The target is a bacterial Cupin 2 conserved barrel domain-containing protein.

Target sequence: MNKVFCLFIIFFSISCAKIEKDYILPEEVSPDVYKVLLENEDVKVLEVTFAPGQSDNMHDHGVMTFYAVKGGKLQATLTDGTVRENKAPDGFVGHRNTRTTHQMKNMSNDTVKVIIVEHKNIKPIKN

Starting nanobody, numbered sequentially: QVQLVESGGGLVQPGGSLRLSCVDSRSIISSYRNNWYRQAPGKERELVAALYTDGRIYYADSVKGRFTISRDNAKNTVYLQMRDLKPEDTAVYYCNLRDPRTGKYLPWGQGTQVTVSS

Predicted starting complex, target first:
């Protein structure tokens, strides 16, 4: 009984391991835009810098909080080709609790700088 | 210990083709993200192509349309097919595997040299 119960616990423990999707990491595919400032088991902090007109590559985020050090007009392109624009003033704070997949472009005439905190232990909600 | 062995490099003229191979002795390539990197002298290592576990593929802009990443699970091998090679493709090419659960990379292999010159 205990060995059989331990085997079930082992399977349950494997299924309960932190299973992350295989994200396309922005700092890997756009290292000229994204720098890792800090990473531990709980968070990854990214410094994001877009020169005027600069684009990154399609990438994923999990649950994140972000702060616009220097705001601007950013265009997001989604995987289905949908294009959205967002304007953020300096000091803007945002949070997303869903998975994000997008490509970004700085539509401003000035540099845009954002700090992103990726929350590694919070599972994105669906929808 | 996991060992990754790259092969298939060599000297080739501009416009030529090479197919790089990366063999993994542990038979894990189907469960891991498969990557090709390159490093030219005096430059940092850069990601060239990635085959993600959900089937998505990334190529660096400098190689799109010329390079193709693929894998053969039965042979535990990841390939990089390189066509229309240019002098700027000259580098040591490395394969690597990344565990999507932990984000950790396996130890790097020795790489294979690709030299494109006339």
């Amino acid at each position: 009984m205990n060995k059989v119960f331990c085997l079930f616990i082992i399977f349950f423990s494997i299924s309960c391991a932190k299973i992350e999707k295989d994200y396309i990491l922005p700092e890997e595919v756009s290292p000229d835009v994204y720098k890792v400032l800090l990473e531990n088991e709980d968070v990854k902090v990214l410094e994001v810098t877009f020169a005027p007109g600069q684009s990154d590559n399609m990438h994923d985020h999990g649950v994140m909080t972000f702060y616009a050090v220097k705001g601007g007009k950013l265009q997001a392109t989604l995987t289905d080709g949908t294009v959205r624009e967002n304007k953020a003033p300096d000091g803007f704070v945002g949070h997303r609790n869903t998975r994000t997949t997008h490509q970004m472009k700085n539509m401003s005439n000035d540099t845009v700088k954002v700090i992103i905190v990726e929350h590694k232990n919070i599972k994105p909600i669906k929808n | 210990q996991v060992q990754l062995v790259e092969s298939g490099g060599g000297l080739v003229q501009p416009g030529g083709s090479l197919r790089l191979s990366c063999v993994d002795s542990r038979s894990i390539i189907s469960s891991y993200r498969n990557n090709w990197y390159r490093q030219a002298p005096g430059k940092e290592r850069e990601l060239v192509a990635a085959l993600y576990t959900d089937g998505r593929i990334y190529y660096a802009d400098s190689v799109k349309g010329r390079f193709t990443i693929s894998r053969d699970n039965a042979k535990n091998t990841v390939y990089l097919q390189m066509r229309d090679l240019k002098p700027e493709d000259t580098a040591v090419y490395y394969c690597n595997l990344r565990d999507p659960r932990t984000g950790k990379y396996l130890p790097w292999g020795q790489g294979t040299q690709v030299t494109v010159s006339s």

All structures and binding effects here are computed rather than measured, so they may be mistaken.

The first trial, Y52->L in CDR2, is predicted to impair binding severely. The tyrosine lies against target D22 and I24, and with leucine the nanobody has no reliable placement. A smaller aliphatic group probably cannot cover the same surface.

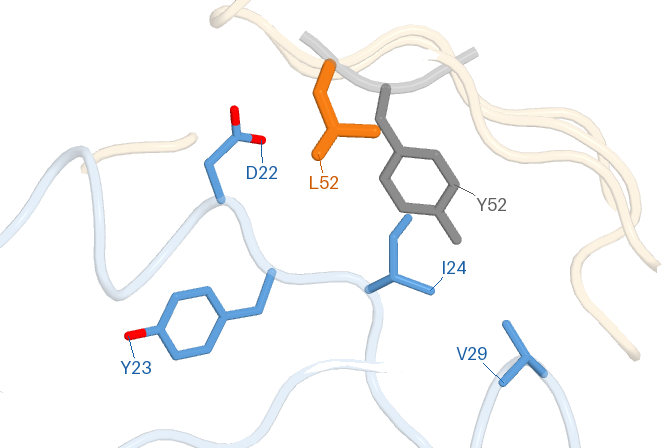
Y52->L beside target D22, Y23, I24 and V29, with the old side chain gray, the new one orange and target residues blue. Only one of the repeated predictions is pictured each time, with dashes for its possible hydrogen bonds; the text counts only contacts that most of the models share.

With R56->E, also in CDR2, computed binding drops sharply. The arginine forms a salt bridge with target D60, hydrogen-bonds to the D22 backbone and leans on I24, though it sits near the target's R99. Glutamate yields no dependable complex, plausibly because it faces D60 with a like charge.

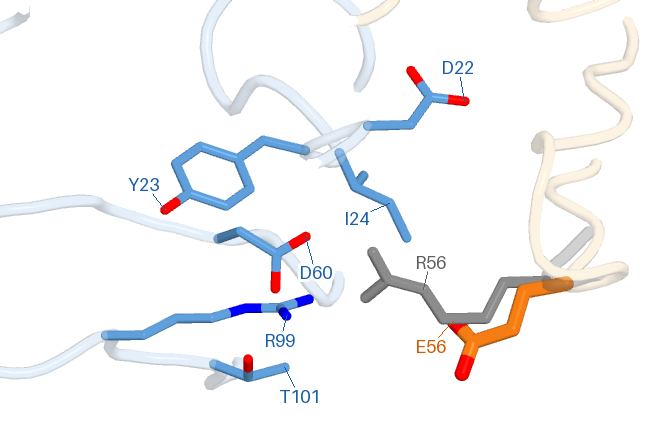
R56->E overlaid on the earlier pose, near target D22, I24, D60 and R99.

Y32->R/L106->A outperforms the starting design in silico and becomes the current lead. Neither position, in CDR1 and CDR3 respectively, touches the target consistently before or after. The contacts do not explain the gain, and neither change can be credited alone.

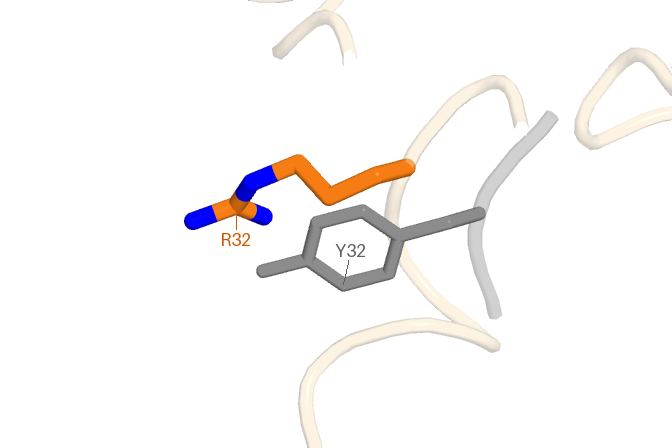
Y32->R, with no target residue close enough to draw.

R33->Y/Y52->D sends computed binding far down. In the current lead, R33 of CDR1 rests on target D22 and pairs with E28, while Y52 covers D22, Y23 and I24. The variant cannot be placed with confidence. Swapping a ring for a carboxylate beside D22 looks unfavorable, but the two effects are not separated.

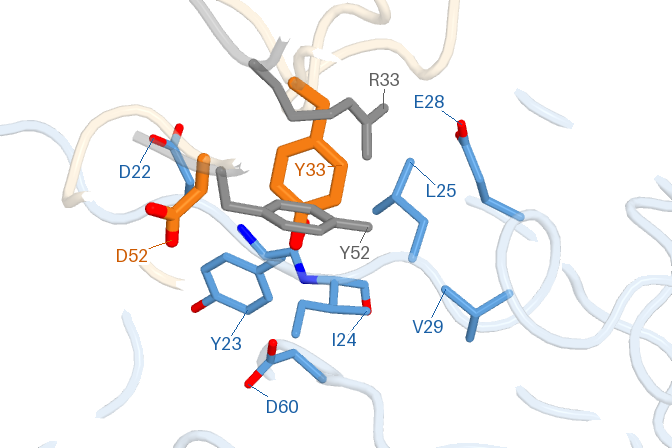
R33->Y/Y52->D among target D22, Y23, I24 and E28.

The next trial, R56->K/Y58->V, underperforms badly in silico. The arginine's links to target D22, I24 and D60, and the contact of CDR2's Y58 with target V29, give way to an uncertain complex. Lysine keeps the charge but lacks arginine's reach and hydrogen-bonding geometry, and valine is much shorter than tyrosine. Either could matter.

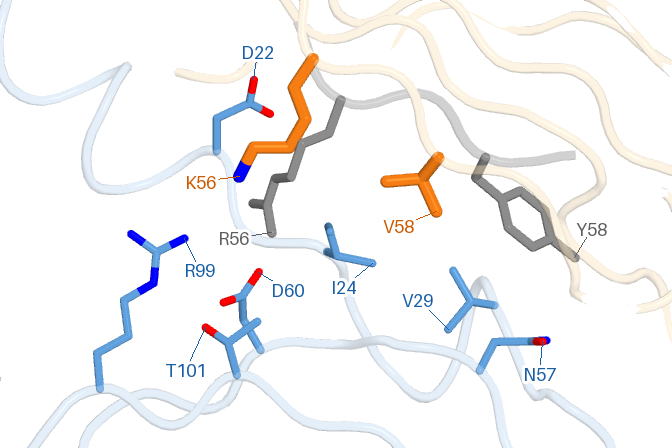
R56->K/Y58->V with target D22, I24, V29 and D60.

A large loss of binding is predicted for Y52->R/R101->Y. It removes both the ring lying over target D22, Y23 and I24 and the CDR3 arginine resting against target E20. No trustworthy arrangement emerges, so the new side chains have no contacts to interpret.

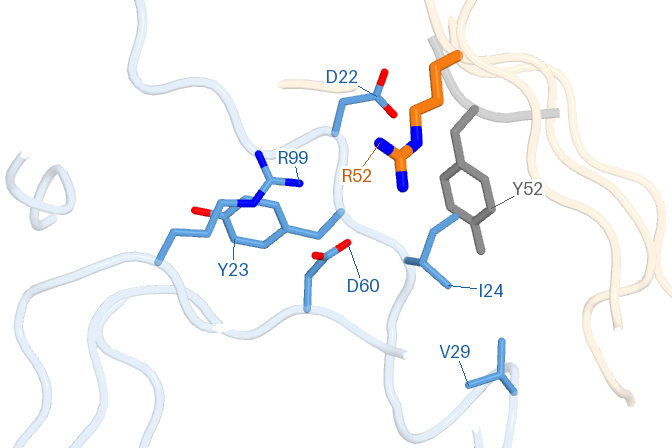
Y52->R near target D22, Y23 and I24.

For D54->F/R98->Q, computed binding falls steeply. D54 in CDR2 forms a salt bridge with target K21, while R98 in CDR3 only grazes D22, L25 and E28. The variant finds no settled position, perhaps because both changes remove charges that complement the target.

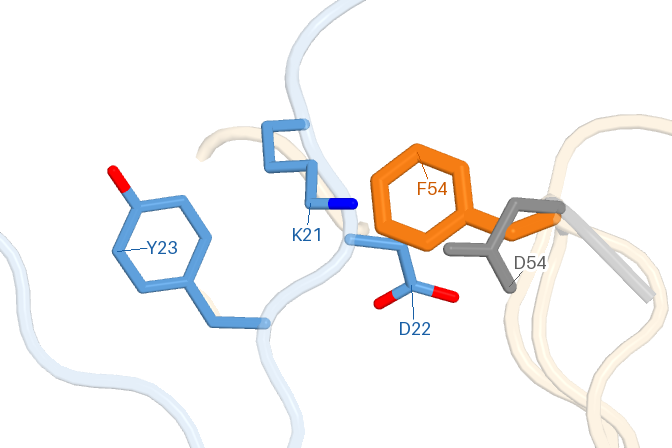
D54->F superimposed on the earlier pose, beside target K21, D22 and Y23.

R101->F/Y105->F, both in CDR3, is predicted to impair binding heavily. F101 spreads across target K18, I19 and E20, and the binder's P100 gains backbone hydrogen bonds with K21 and D22. However, F105 lacks the hydroxyl that bonds to target E28, and the binder's D54 loses its salt bridge to K21. Those polar losses may outweigh the added contact.

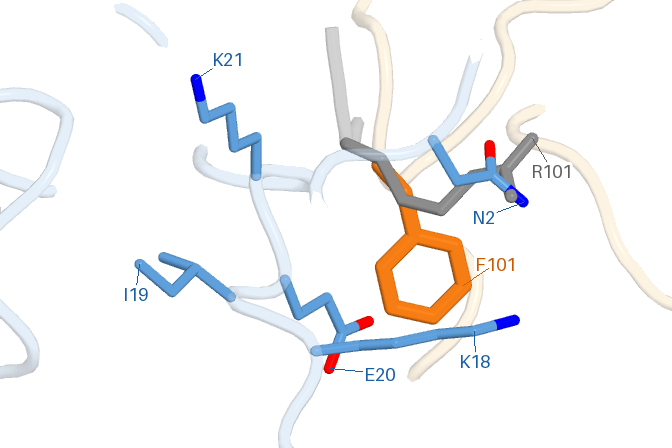
R101->F alongside target K18, I19, E20 and K21.

R33->E/R98->G underperforms the current lead in silico by a wide margin. R33 pairs with target E28, and both arginines lie by D22. Without them the model gives no credible complex. An added acid is probably unwelcome on this acidic patch, and glycine may also loosen CDR3.

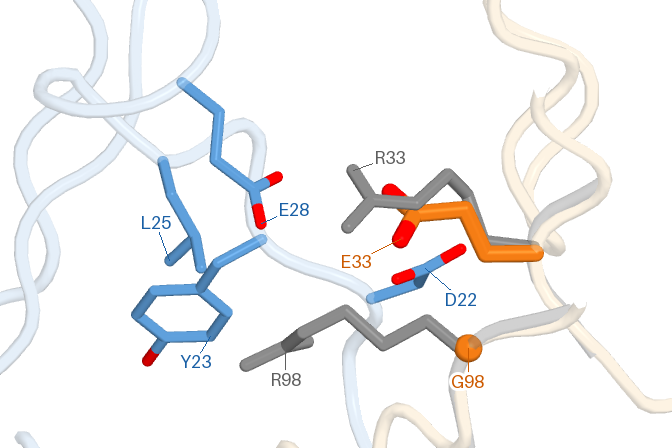
R33->E/R98->G laid onto the earlier pose, with target D22, L25 and E28.

Computed binding goes down with Y58->H. Histidine still meets target V29, but the salt bridge between binder D54 and target K21 disappears. A smaller, more polar ring may be a poorer partner for valine.

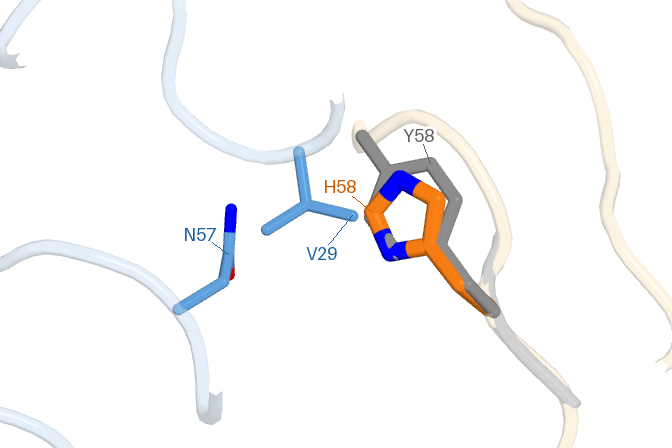
Y58->H next to target V29 and N57.

Y58->F is predicted to improve binding and joins the current lead. Phenylalanine keeps the contact with target V29 and adds one with N57. Taken with the histidine result, this suggests that the site prefers a nonpolar ring and has no use for the hydroxyl.

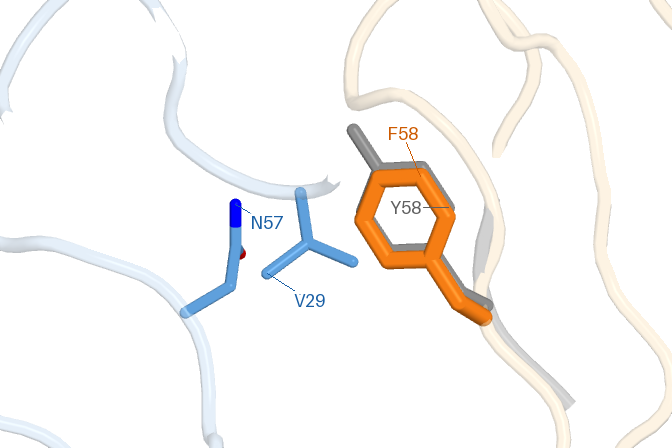
Y58->F next to target V29 and N57.

With Y52->K, computed binding plunges. The ring's contacts with target D22, Y23 and I24 are gone, and no convincing binding mode replaces them. Lysine could in principle pair with D22, but charge seems a poor substitute for a broad, flat side chain.

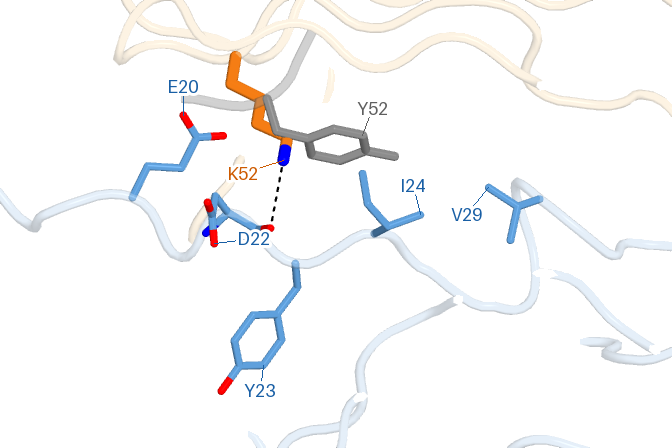
Y52->K near target E20, D22, Y23 and I24.

The CDR1 pair I29->L/R33->S outperforms in silico, and both changes are carried forward. Position 29 makes no lasting target contact in either form. Serine gives up the salt bridge to target E28 and only brushes D22, but framework Y37 now lies against E28 and hydrogen-bonds to it, while the binder's R98 settles on L25. The smaller residue may let its neighbors engage, although neither change is tested alone.

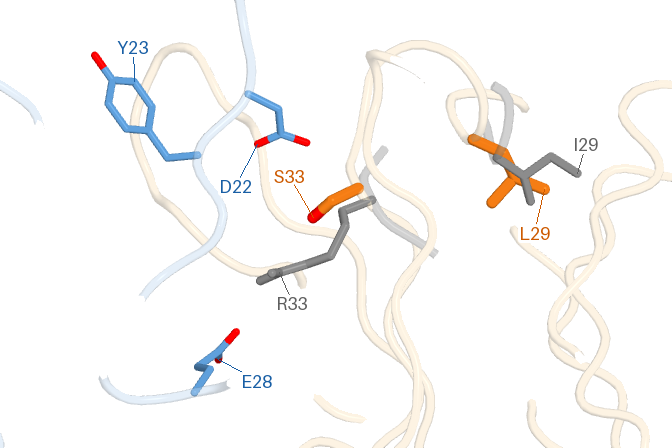
I29->L/R33->S with target D22, Y23 and E28.

R32->Y/S33->N is predicted to impair binding. Position 32 stays off the interface, and asparagine skims target D22 much as serine does, but binder Y37 no longer nestles against E28. Extra bulk at 33 could be responsible, as could undoing the earlier change at 32.

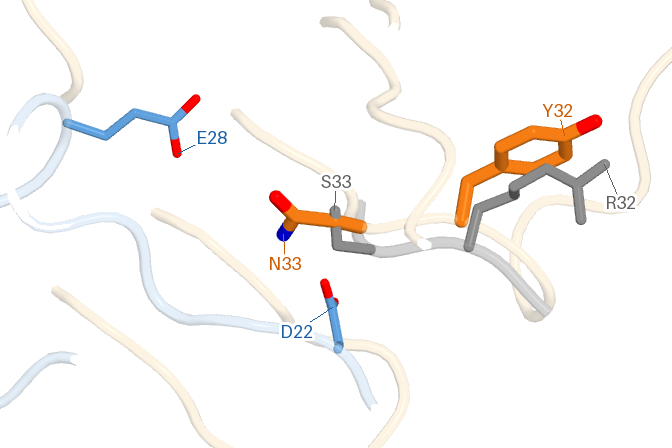
R32->Y/S33->N with target D22 and E28.

In the trial of T53->Y/F58->L, computed binding goes down a long way. CDR2 position 53 keeps its backbone hydrogen bond to target D22 but loses its close fit there, and L58 meets I24 instead of V29 and N57. The binder's S33 and D54 gain hydrogen bonds to D22, yet D54 brings its own negative charge close to that acid, and P100 and R101 leave target E20. The cost seems spread across the interface.

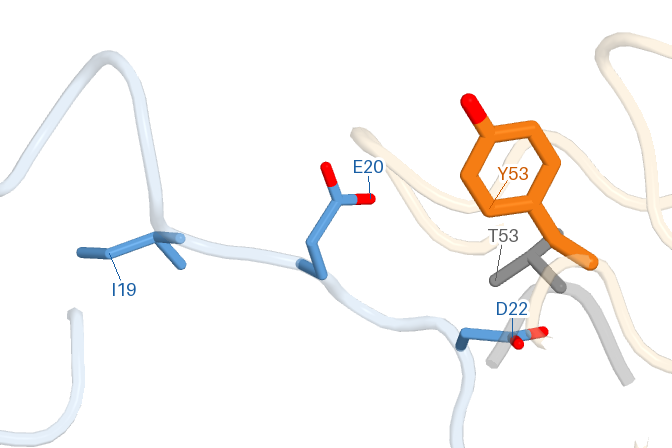
T53->Y beside target I19, E20 and D22.

P100->L in CDR3 underperforms in silico. Leucine touches target E20 and D22 just as proline does, so the contacts offer no explanation. Proline's rigidity may help hold the loop in shape.

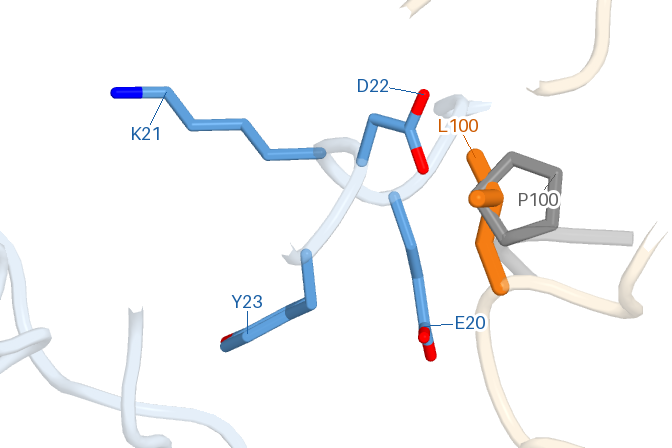
P100->L near target E20, K21, D22 and Y23.

Y52->R/T53->M is predicted to impair binding greatly. R52 retains contact with target D22 and I24, adding a salt bridge to D22 and a hydrogen bond to the Y23 backbone, while M53 keeps threonine's contacts. The nanobody shifts, however, and despite new contacts with target D22, E28 and K120, its P100 comes away from E20 and D22. The extra bonds apparently do not make up for the altered fit.

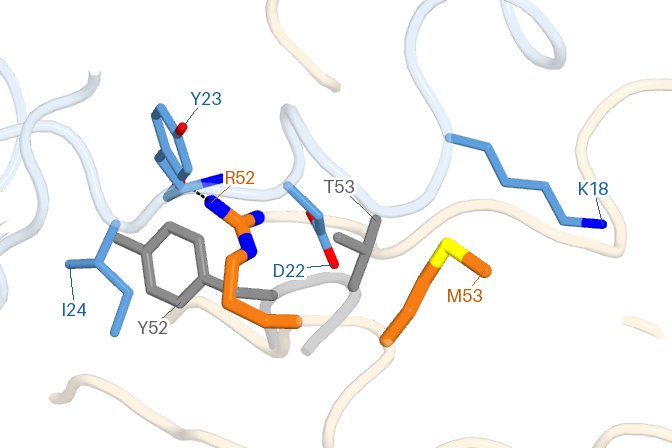
Y52->R/T53->M near target K18, D22, Y23 and I24, with the old binder laid onto the new pose.

On its own, Y52->R drives computed binding sharply down. The tyrosine's fit against target D22 and I24 is lost, and the complex becomes uncertain. Arginine here is damaging enough by itself that it could account for both earlier pairs containing it.

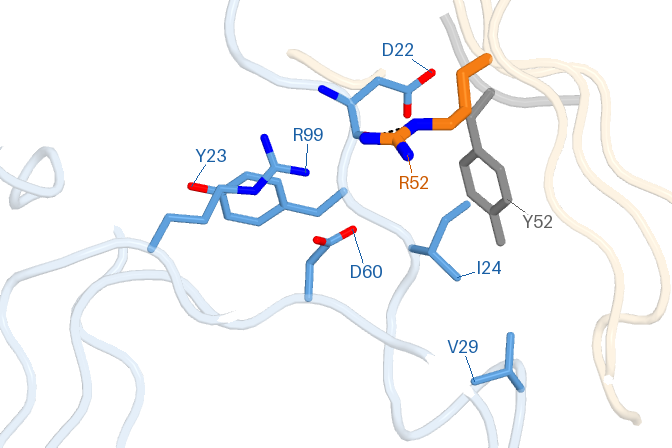
Y52->R among target D22, Y23, I24 and V29.

The best design overall carries I29->L/Y32->R/R33->S/Y58->F/L106->A. It far outperforms the start in silico, and its interface is modelled with confidence.

Final sequence: QVQLVESGGGLVQPGGSLRLSCVDSRSILSSRSNNWYRQAPGKERELVAALYTDGRIFYADSVKGRFTISRDNAKNTVYLQMRDLKPEDTAVYYCNLRDPRTGKYAPWGQGTQVTVSS

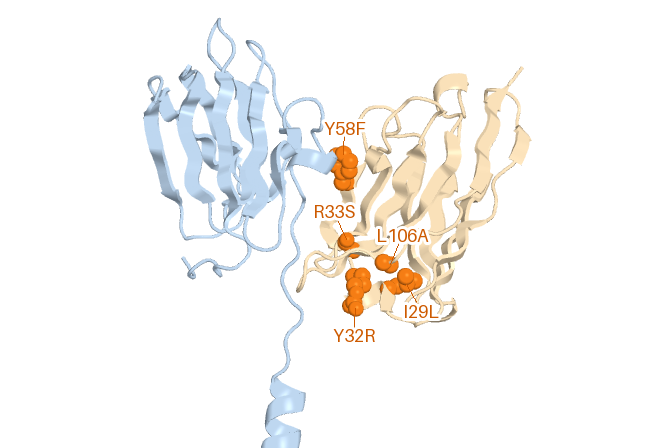
The whole final complex, with the target pale blue, the binder pale orange and side chains that differ from the start as orange spheres.

The predictions favor a binder that grips the target's loop from E20 to L25, centered on D22, together with the helical E28 and V29. In CDR2, that means tyrosine at 52 over target D22 and I24, a compact threonine at 53 against D22, arginine at 56 reaching D60, and a nonpolar ring at 58 on V29 and N57. In CDR3, R98 pairs with target D22 and rests on L25, while P100 and R101 cover E20. Target E28 takes hydrogen bonds from the binder's Y37 and Y105 and lies against framework L47, an arrangement that a small residue at 33 appears to suit.

The predictions argue against leucine or a charged residue at 52, an acid at 56, histidine at 58 and leucine at 100. Less directly, they disfavor bringing more negative charge toward target D22 and E28, or giving up the binder's Y105 hydroxyl. New contacts that come at the expense of the established fit can still lower computed binding.